Biochemist: The target is Stringent starvation protein B from an unclassified Sulfurovum, possibly just one domain of it.

Target sequence: MKTEIFNTQEYKEVINRYLIDTISIFFNKNEAFSIVCDVQYLEFNPPLPEELSAQFGTHVLFNIAEYSFESAKVEDNYFIFEAGFGSQNFGSVVSMPILAIKQLIVDEIPLITNIATPTKIATKEEKVGNSMNIFLNNPENQKILKNRKKR

Starting minibinder: MRRRRRRRSRFYIYRARIRLPDGEVLVLRVFIPDGGSPEAIERLVRRVAEEFGLDDAEIEVERLD

Structure prediction before any mutation:
């Protein structure tokens, strides 16, 4: 029920800044860290071979240390780093929106947990939750729904 | 940057399966630049799971590569 607050733009801006500022501290102090990420928002350039990408599942933990730490940066609300993958050390640059970071971890301590997302995912029980209900119950949105059908 | 430019190092990949009391299984892939150990990975995954409220989960770790 309280997930409506965590999907507001206001909350997303708070947690986004918190993550960025904390990561900046770790960069300035040369402190390695780990991130738990939502795979659906990750981009790889070049793309990973299918046999590697098929292994990722829905969430991954990256330990950003050594080479990947040295390459890491934050740009335009994206977290970006380079690493090798698989036994052949296939190189790729990984990028993700900051809000795709679900946990920020230092020394096995989860410092920040992010329950906001860049894109809402319906829950098993509520689907689009209260946000959809608010949208449908607003008289102005009734007109919008009608126009969408005509389109 | 330095002439050597540190060689690109790869992640080692583990699969952690987090089994809930009701039988549901969540899967987390763990990418670590050193070899790590299944015990260390399990401890890390347990802290991750506990932060999401999954305190009674059984955790199983498997090296993938």

Structural biologist: All structures and outcomes here are computed, not measured.

Biochemist: Take R10Y/F11Y/L28Y/I32T. Binder R10 lies against target G84, S87 and N89, F11 against F62, F81, A83 and F85, and L28 against H59, V60 and L61, while I32 grazes N63. Does this variant hold on more tightly?

Structural biologist: Seemingly not; its predicted grip loosens greatly, and no reliable pose emerges. Several contact sites change together, so none can be singled out.

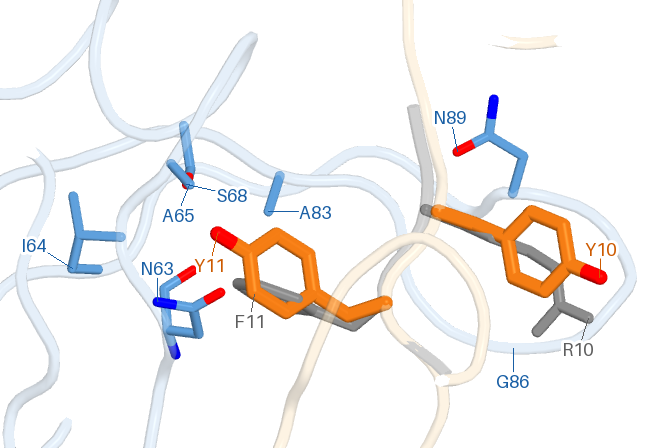
F11Y and R10Y, overlaid on the parent's pose near target N63, A83 and N89, with old side chains gray, new ones orange and target residues blue. Throughout, dashed lines are the polar contacts of just the one model drawn; the text follows the consensus of the predictions, so the two can differ.

Biochemist: In the binder, loop residue R6 forms a salt bridge with target E70, and strand residue R29 touches Q55, F56 and V60. What's R6N/R29I likely to do to binding?

Structural biologist: Likely enhance it greatly, making this the parent. N6 has no steady contact, but I29 keeps the backbone hydrogen bond to target L61, and binder I13 and D65 gain target L52 and G86. Hydrophobic isoleucine may suit this strand pairing, though either change could be responsible.

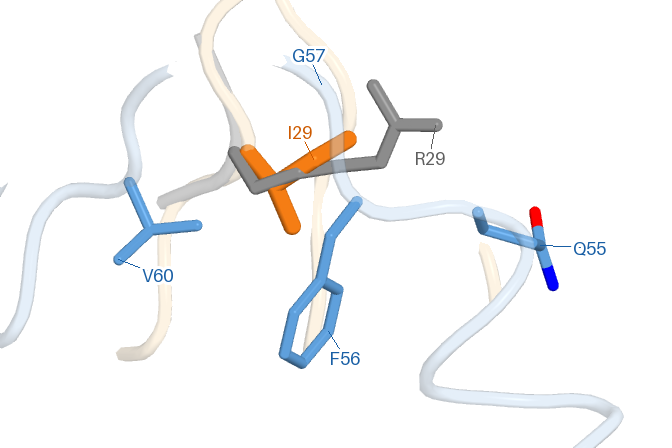
R29I near target Q55, F56 and V60, with the old binder overlaid on the new pose.

Biochemist: Binder E50, in the helix, and G53, in a loop, make no lasting target contact. Gain, loss or no change from E50Y/G53I?

Structural biologist: A large predicted loss. Y50 only brushes target Q103, the pose shifts, and the helix loses contacts with target Q103, E108 and P110. Perhaps the loop needs glycine's flexibility.

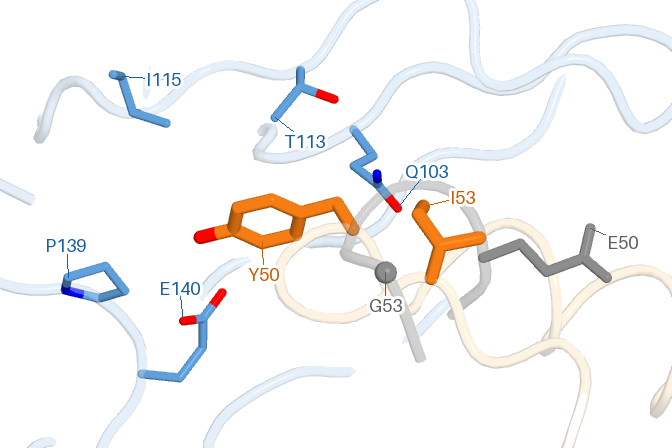
E50Y and G53I near target Q103 and T113, with the old binder overlaid on the new pose.

Biochemist: Binder F31 nestles among target F56, V60, F62 and F85, while L54 has no steady partner. Does F31Y/L54K grip more tightly?

Structural biologist: Seemingly not; the modelled grip is far looser. Y31 keeps those neighbours, but binder I13 and D65 lose their new contacts. The hydroxyl may suit this oily patch poorly, or K54 may disturb the binder's fold.

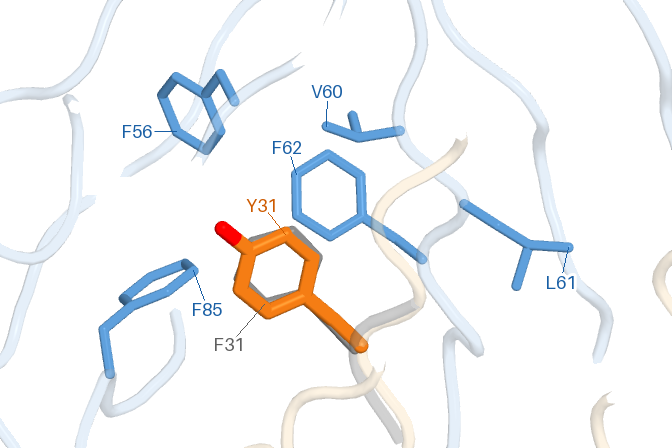
F31Y among target F56, V60, F62 and F85.

Biochemist: Binder V27, on a strand, just grazes target H59. What's V27I likely to do to binding?

Structural biologist: Likely nothing, so the parent stays. Isoleucine also just grazes H59, and its extra carbon apparently finds nothing to fill.

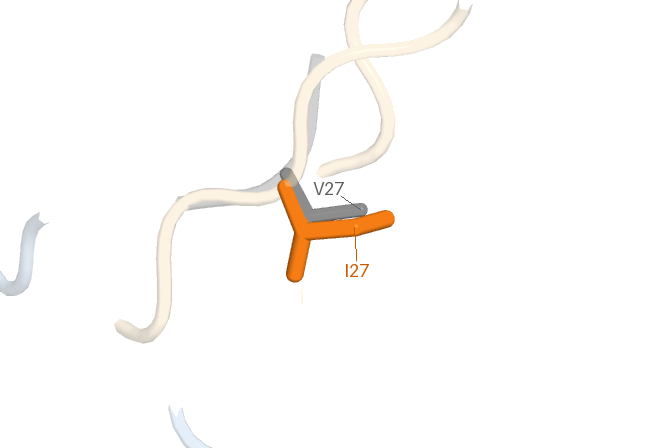
V27I, with no target residue close enough to be drawn.

Biochemist: Gain, loss or no change from R5K/R10K/L28Q/D65G? Binder R5 has no steady contact, R10 and D65 touch the target loop around G86, and L28 covers H59, V60 and L61.

Structural biologist: A large computed loss. The pose shifts, Q28 hydrogen-bonds to target H59, L136 and N138, and K10 and G65 engage the loop less. The new polar bonds probably cannot repay the lost packing.

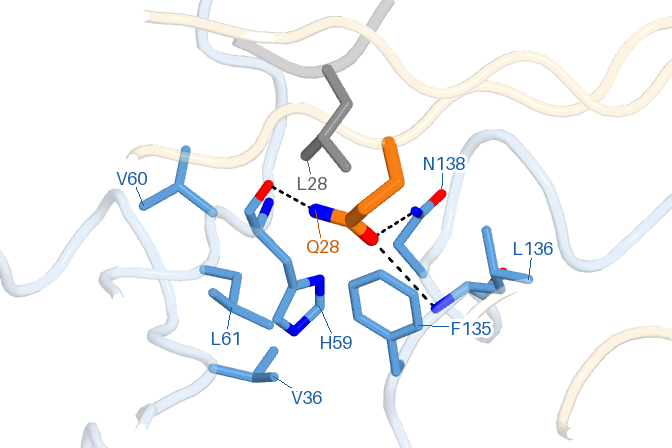
L28Q near target H59, L61, L136 and N138.

Biochemist: Next is F31V/R43W/E50N/F52M. Binder F31 occupies the aromatic patch, R43 pairs with target E108, F52 touches Q103 and T113, and E50 has no partner. A tighter hold?

Structural biologist: Seemingly not; a far weaker one is predicted. V31 keeps the same neighbours with less bulk, W43 loses the salt bridge, and M52 scarcely reaches target Q103. Each could contribute.

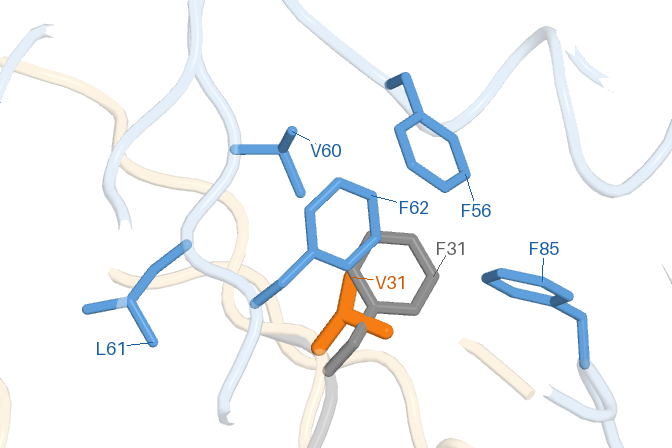
F31V beside target F56, F62 and F85.

Biochemist: Binder I29 pairs its backbone with target L61, and helix residue L44 rests on L61 and E108. What's I29T/L44D likely to do to binding?

Structural biologist: Likely diminish it sharply. T29 adds a hydrogen bond to target Q55 and D44 one to S34, but the pose shifts and binder L28 leaves target H59 and V60. Aspartate plausibly dislikes both the greasy L61 and the acidic E108.

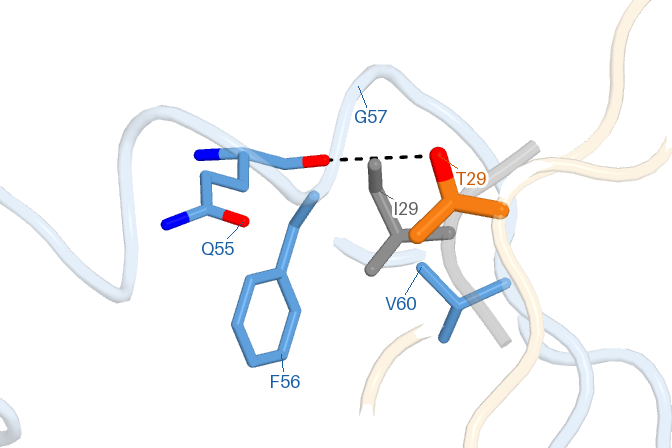
I29T near target Q55, F56 and V60.

Biochemist: Binder L28 covers target H59, V60 and L61, V48 meets V36, E51 hydrogen-bonds to T113, and D65 touches G86. Gain, loss or no change from L28N/V48Y/E51Y/D65S?

Structural biologist: A large predicted loss, with no dependable pose. Two tyrosines may crowd the helix face while asparagine removes hydrophobic packing, but the causes can't be separated.

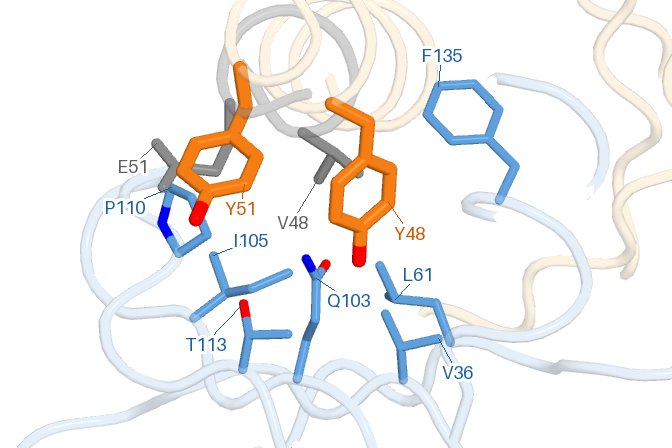
V48Y and E51Y near target V36, Q103, P110 and T113.

Biochemist: Does R3V/F11H/I29W/D34N hold on more tightly? Binder F11 sits against the target's aromatic residues, I29 pairs with L61, D34 skims E66, and R3 has no steady contact.

Structural biologist: Seemingly not; predicted binding falls steeply and the pose is uncertain. Histidine may be too polar at binder position 11, or tryptophan too bulky at 29.

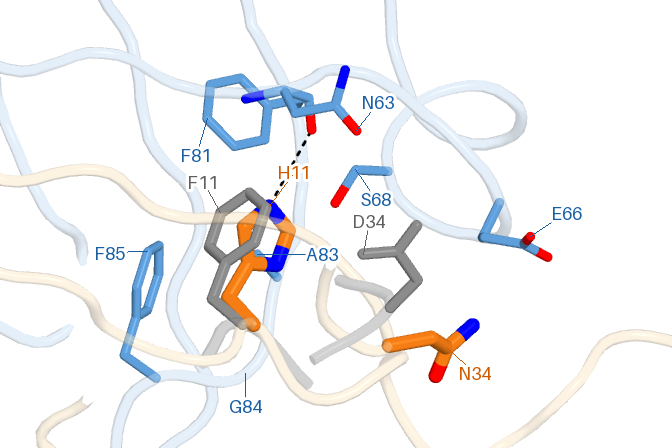
F11H and D34N near target E66, F81 and F85.

Biochemist: What's F31D alone likely to do to binding? Besides its ring contacts, binder F31 makes backbone hydrogen bonds with target L61 and N63.

Structural biologist: Likely diminish it drastically; no credible pose remains. Here the effect belongs to a single change. Burying a charge among phenylalanines is presumably costly, and the ring's packing goes too.

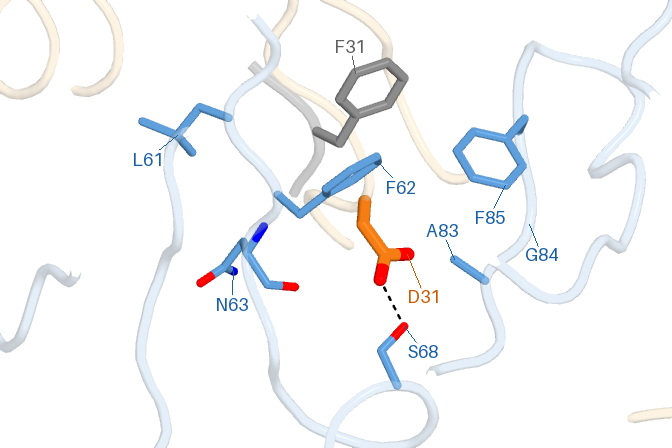
F31D near target L61, F62 and F85.

Biochemist: Binder R15, on the first strand, hydrogen-bonds to target Q55. Gain, loss or no change from R15K?

Structural biologist: A predicted gain, and the new parent. K15 keeps that bond, while binder S9, V27 and I29 pick up target E66, G57 and Q55, and binder R47 leaves target P110. The slimmer lysine may let the neighbouring strand settle closer.

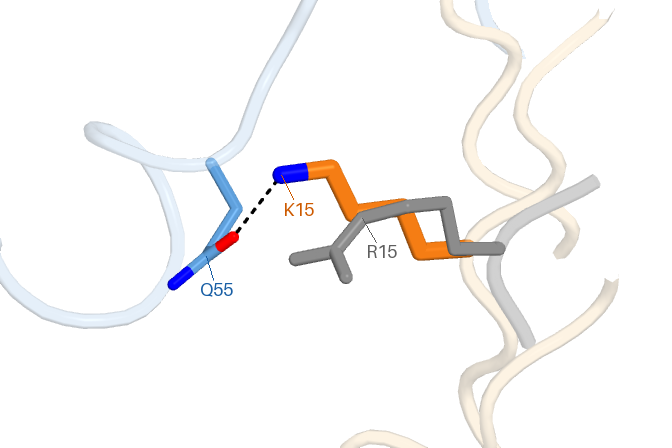
R15K beside target Q55.

Biochemist: Binder R5, near the N-terminus, brushes target Y67. Does R5S hold on more tightly?

Structural biologist: Seemingly not; its modelled grip stays similar. Serine drops that faint contact, which apparently contributes little. The parent stays.

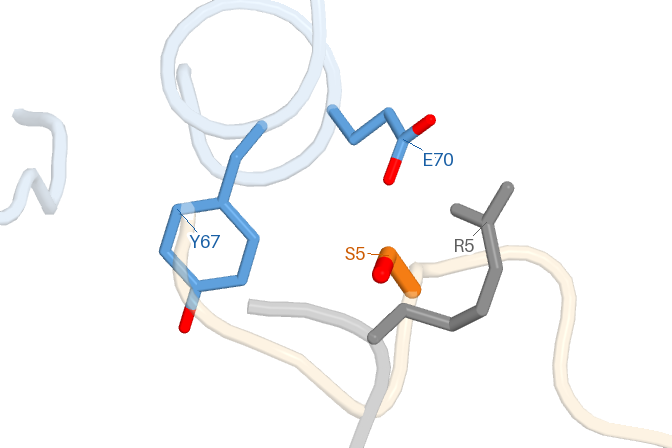
R5S near target Y67 and E70.

Biochemist: Binder I13 leans on target L52 and G86, and loop residue P33 on N63 and A65. What's I13E/P33N likely to do to binding?

Structural biologist: Likely diminish it. E13 hydrogen-bonds to target G86 but abandons L52, N33 makes only glancing contacts, and binder F11 loses a backbone bond to target G86. Nonpolar side chains probably fit these sites better.

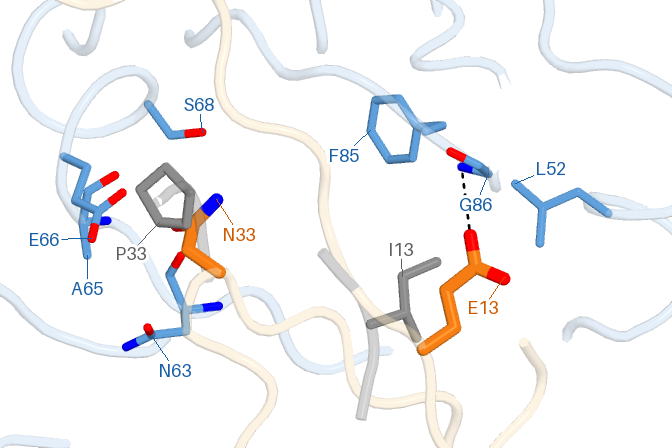
P33N and I13E near target L52, N63, A65 and G86.

Biochemist: Consider F11Y/V27I/G35E/R63Q. Binder F11 contacts target F62, F81, A83 and F85, V27 touches G57, and G35 and R63 have no steady partners. Gain, loss or no change?

Structural biologist: A computed gain, so all four carry forward. The pose shifts, and Y11 keeps the ring contacts while hydrogen-bonding to target S68 and the N63 backbone. Binder D65 also bonds to target S87. A hydroxyl with polar partners is a plausible reason, though not an isolated one. The earlier loss involving F11Y may reflect its companion changes or its different parent.

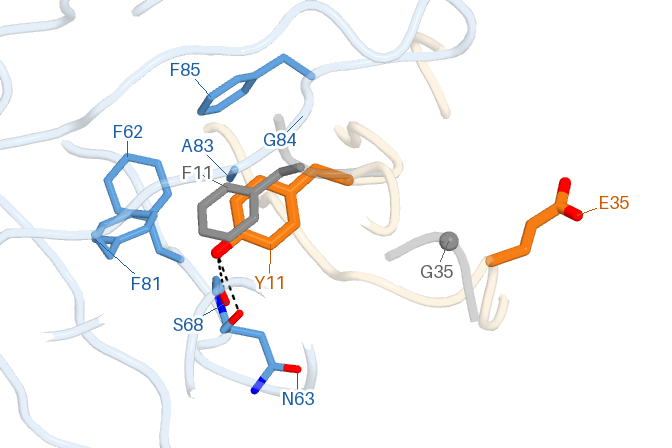
F11Y and G35E, with target F62, N63, S68 and F85.

Biochemist: Binder loop residues R2 and D34 have no steady target contact in this parent. Does R2P/D34E grip more tightly?

Structural biologist: Seemingly not; the predicted grip is much the same. E34 approaches the like-charged target E66 and binder F52 loses target F135, apparently at little net cost. We keep the parent.

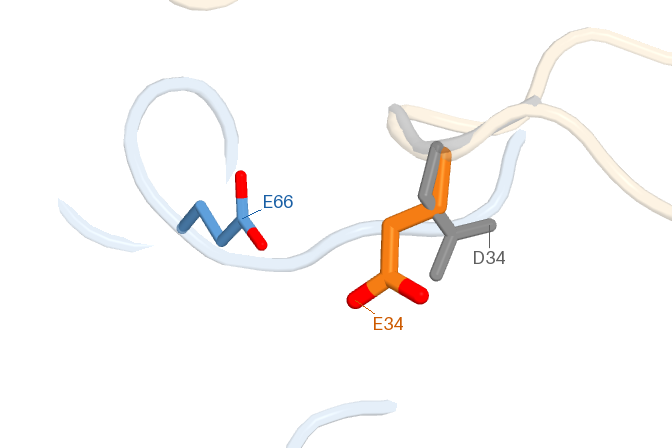
D34E near target E66.

Biochemist: Binder K15 bonds to target Q55, and F31 fills the patch between F56 and F85. What's K15M/F31R likely to do to binding?

Structural biologist: Likely diminish it severely, leaving no trustworthy pose. Together with F31D, this suggests the patch rejects either charge, although M15 also gives up the amine that bonds to target Q55.

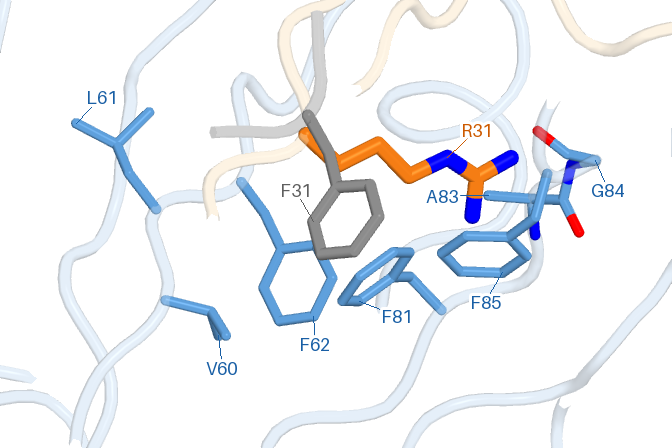
F31R overlaid on the parent's pose near target V60, F62 and F85.

Biochemist: Binder R8 lies along target Y67 and forms a salt bridge with E82, R10 bonds to G86, L26 touches L136, and V48 meets V36. Gain, loss or no change from R8E/R10W/L26M/V48R?

Structural biologist: A predicted loss, with a shifted pose. E8 and M26 lose steady contact, W10 stays on the loop without the hydrogen bond, and R48 turns toward target I105 and E108. Reversing the charge opposite target E82 probably contributes.

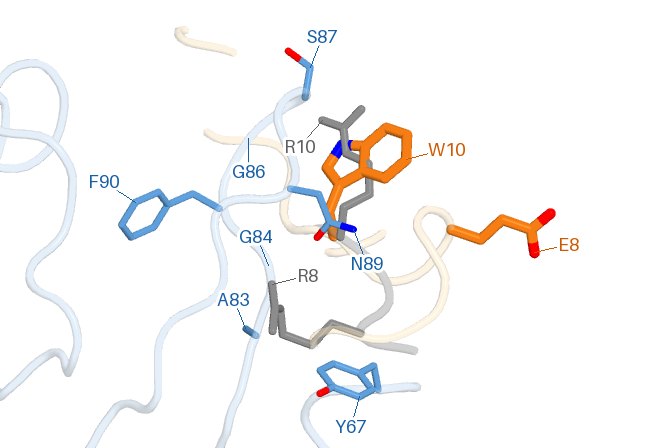
R10W and R8E near target Y67, G84, G86 and N89.

Biochemist: Binder F31 still packs against target F56, V60, F62 and F85, and R43 now only grazes E108. Does F31Y/R43V hold on more tightly?

Structural biologist: Seemingly not; the computed grip loosens greatly. Y31 and V43 keep their predecessors' contacts, but binder I13 loses target L52 and G86, and binder K15 loses target Q55. Both F31Y variants fare badly, which points to the hydroxyl without isolating it. Unlike Y11's, it finds no hydrogen-bond partner on the target.

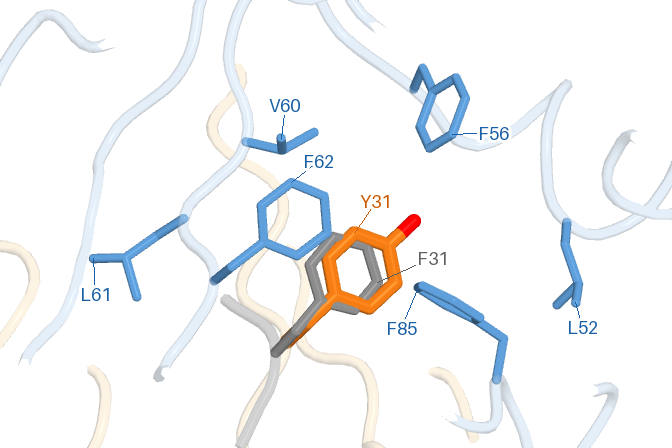
F31Y among target L52, F56, F62 and F85.

Biochemist: Which design comes out best overall?

Structural biologist: The one carrying R6N/F11Y/R15K/V27I/R29I/G35E/R63Q. It has a confidently modelled interface and is predicted to bind far better than the starting design.

Final sequence: MRRRRNRRSRYYIYKARIRLPDGEVLILIVFIPDEGSPEAIERLVRRVAEEFGLDDAEIEVEQLD

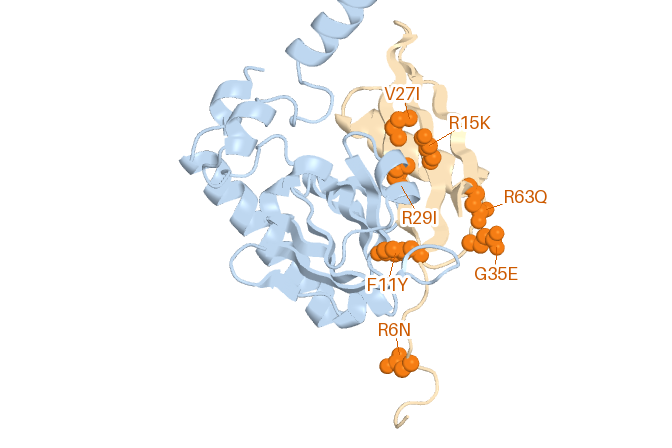
The final complex, with the target pale blue, the binder pale orange and side chains that differ from the start as orange spheres.

Biochemist: What does this target want from a binder?

Structural biologist: The predictions favor backbone pairing on both sides of its aromatic patch, with binder positions 29 and 31 bonding to target L61 and N63, and position 11 to target G84 and G86. Within the patch they favor phenylalanine at 31 and an aromatic ring at 11, where tyrosine can reach target S68.

Around that core, they favor hydrophobic side chains at binder 13, 28, 29, 44, 48 and 52, and lysine at 15 facing target Q55. Arginines at 8 and 10 suit the target stretch from E82 to N89, and binder E51 and D65 bond to target T113 and S87. Most of these preferences rest on combined changes, so they are less certain.

Above all, the predictions argue against charge at binder position 31, and probably against a hydroxyl or smaller side chain there. They also disfavor trading hydrophobic packing for scattered hydrogen bonds, and adding bulk to the binder's helix face or the loop after it.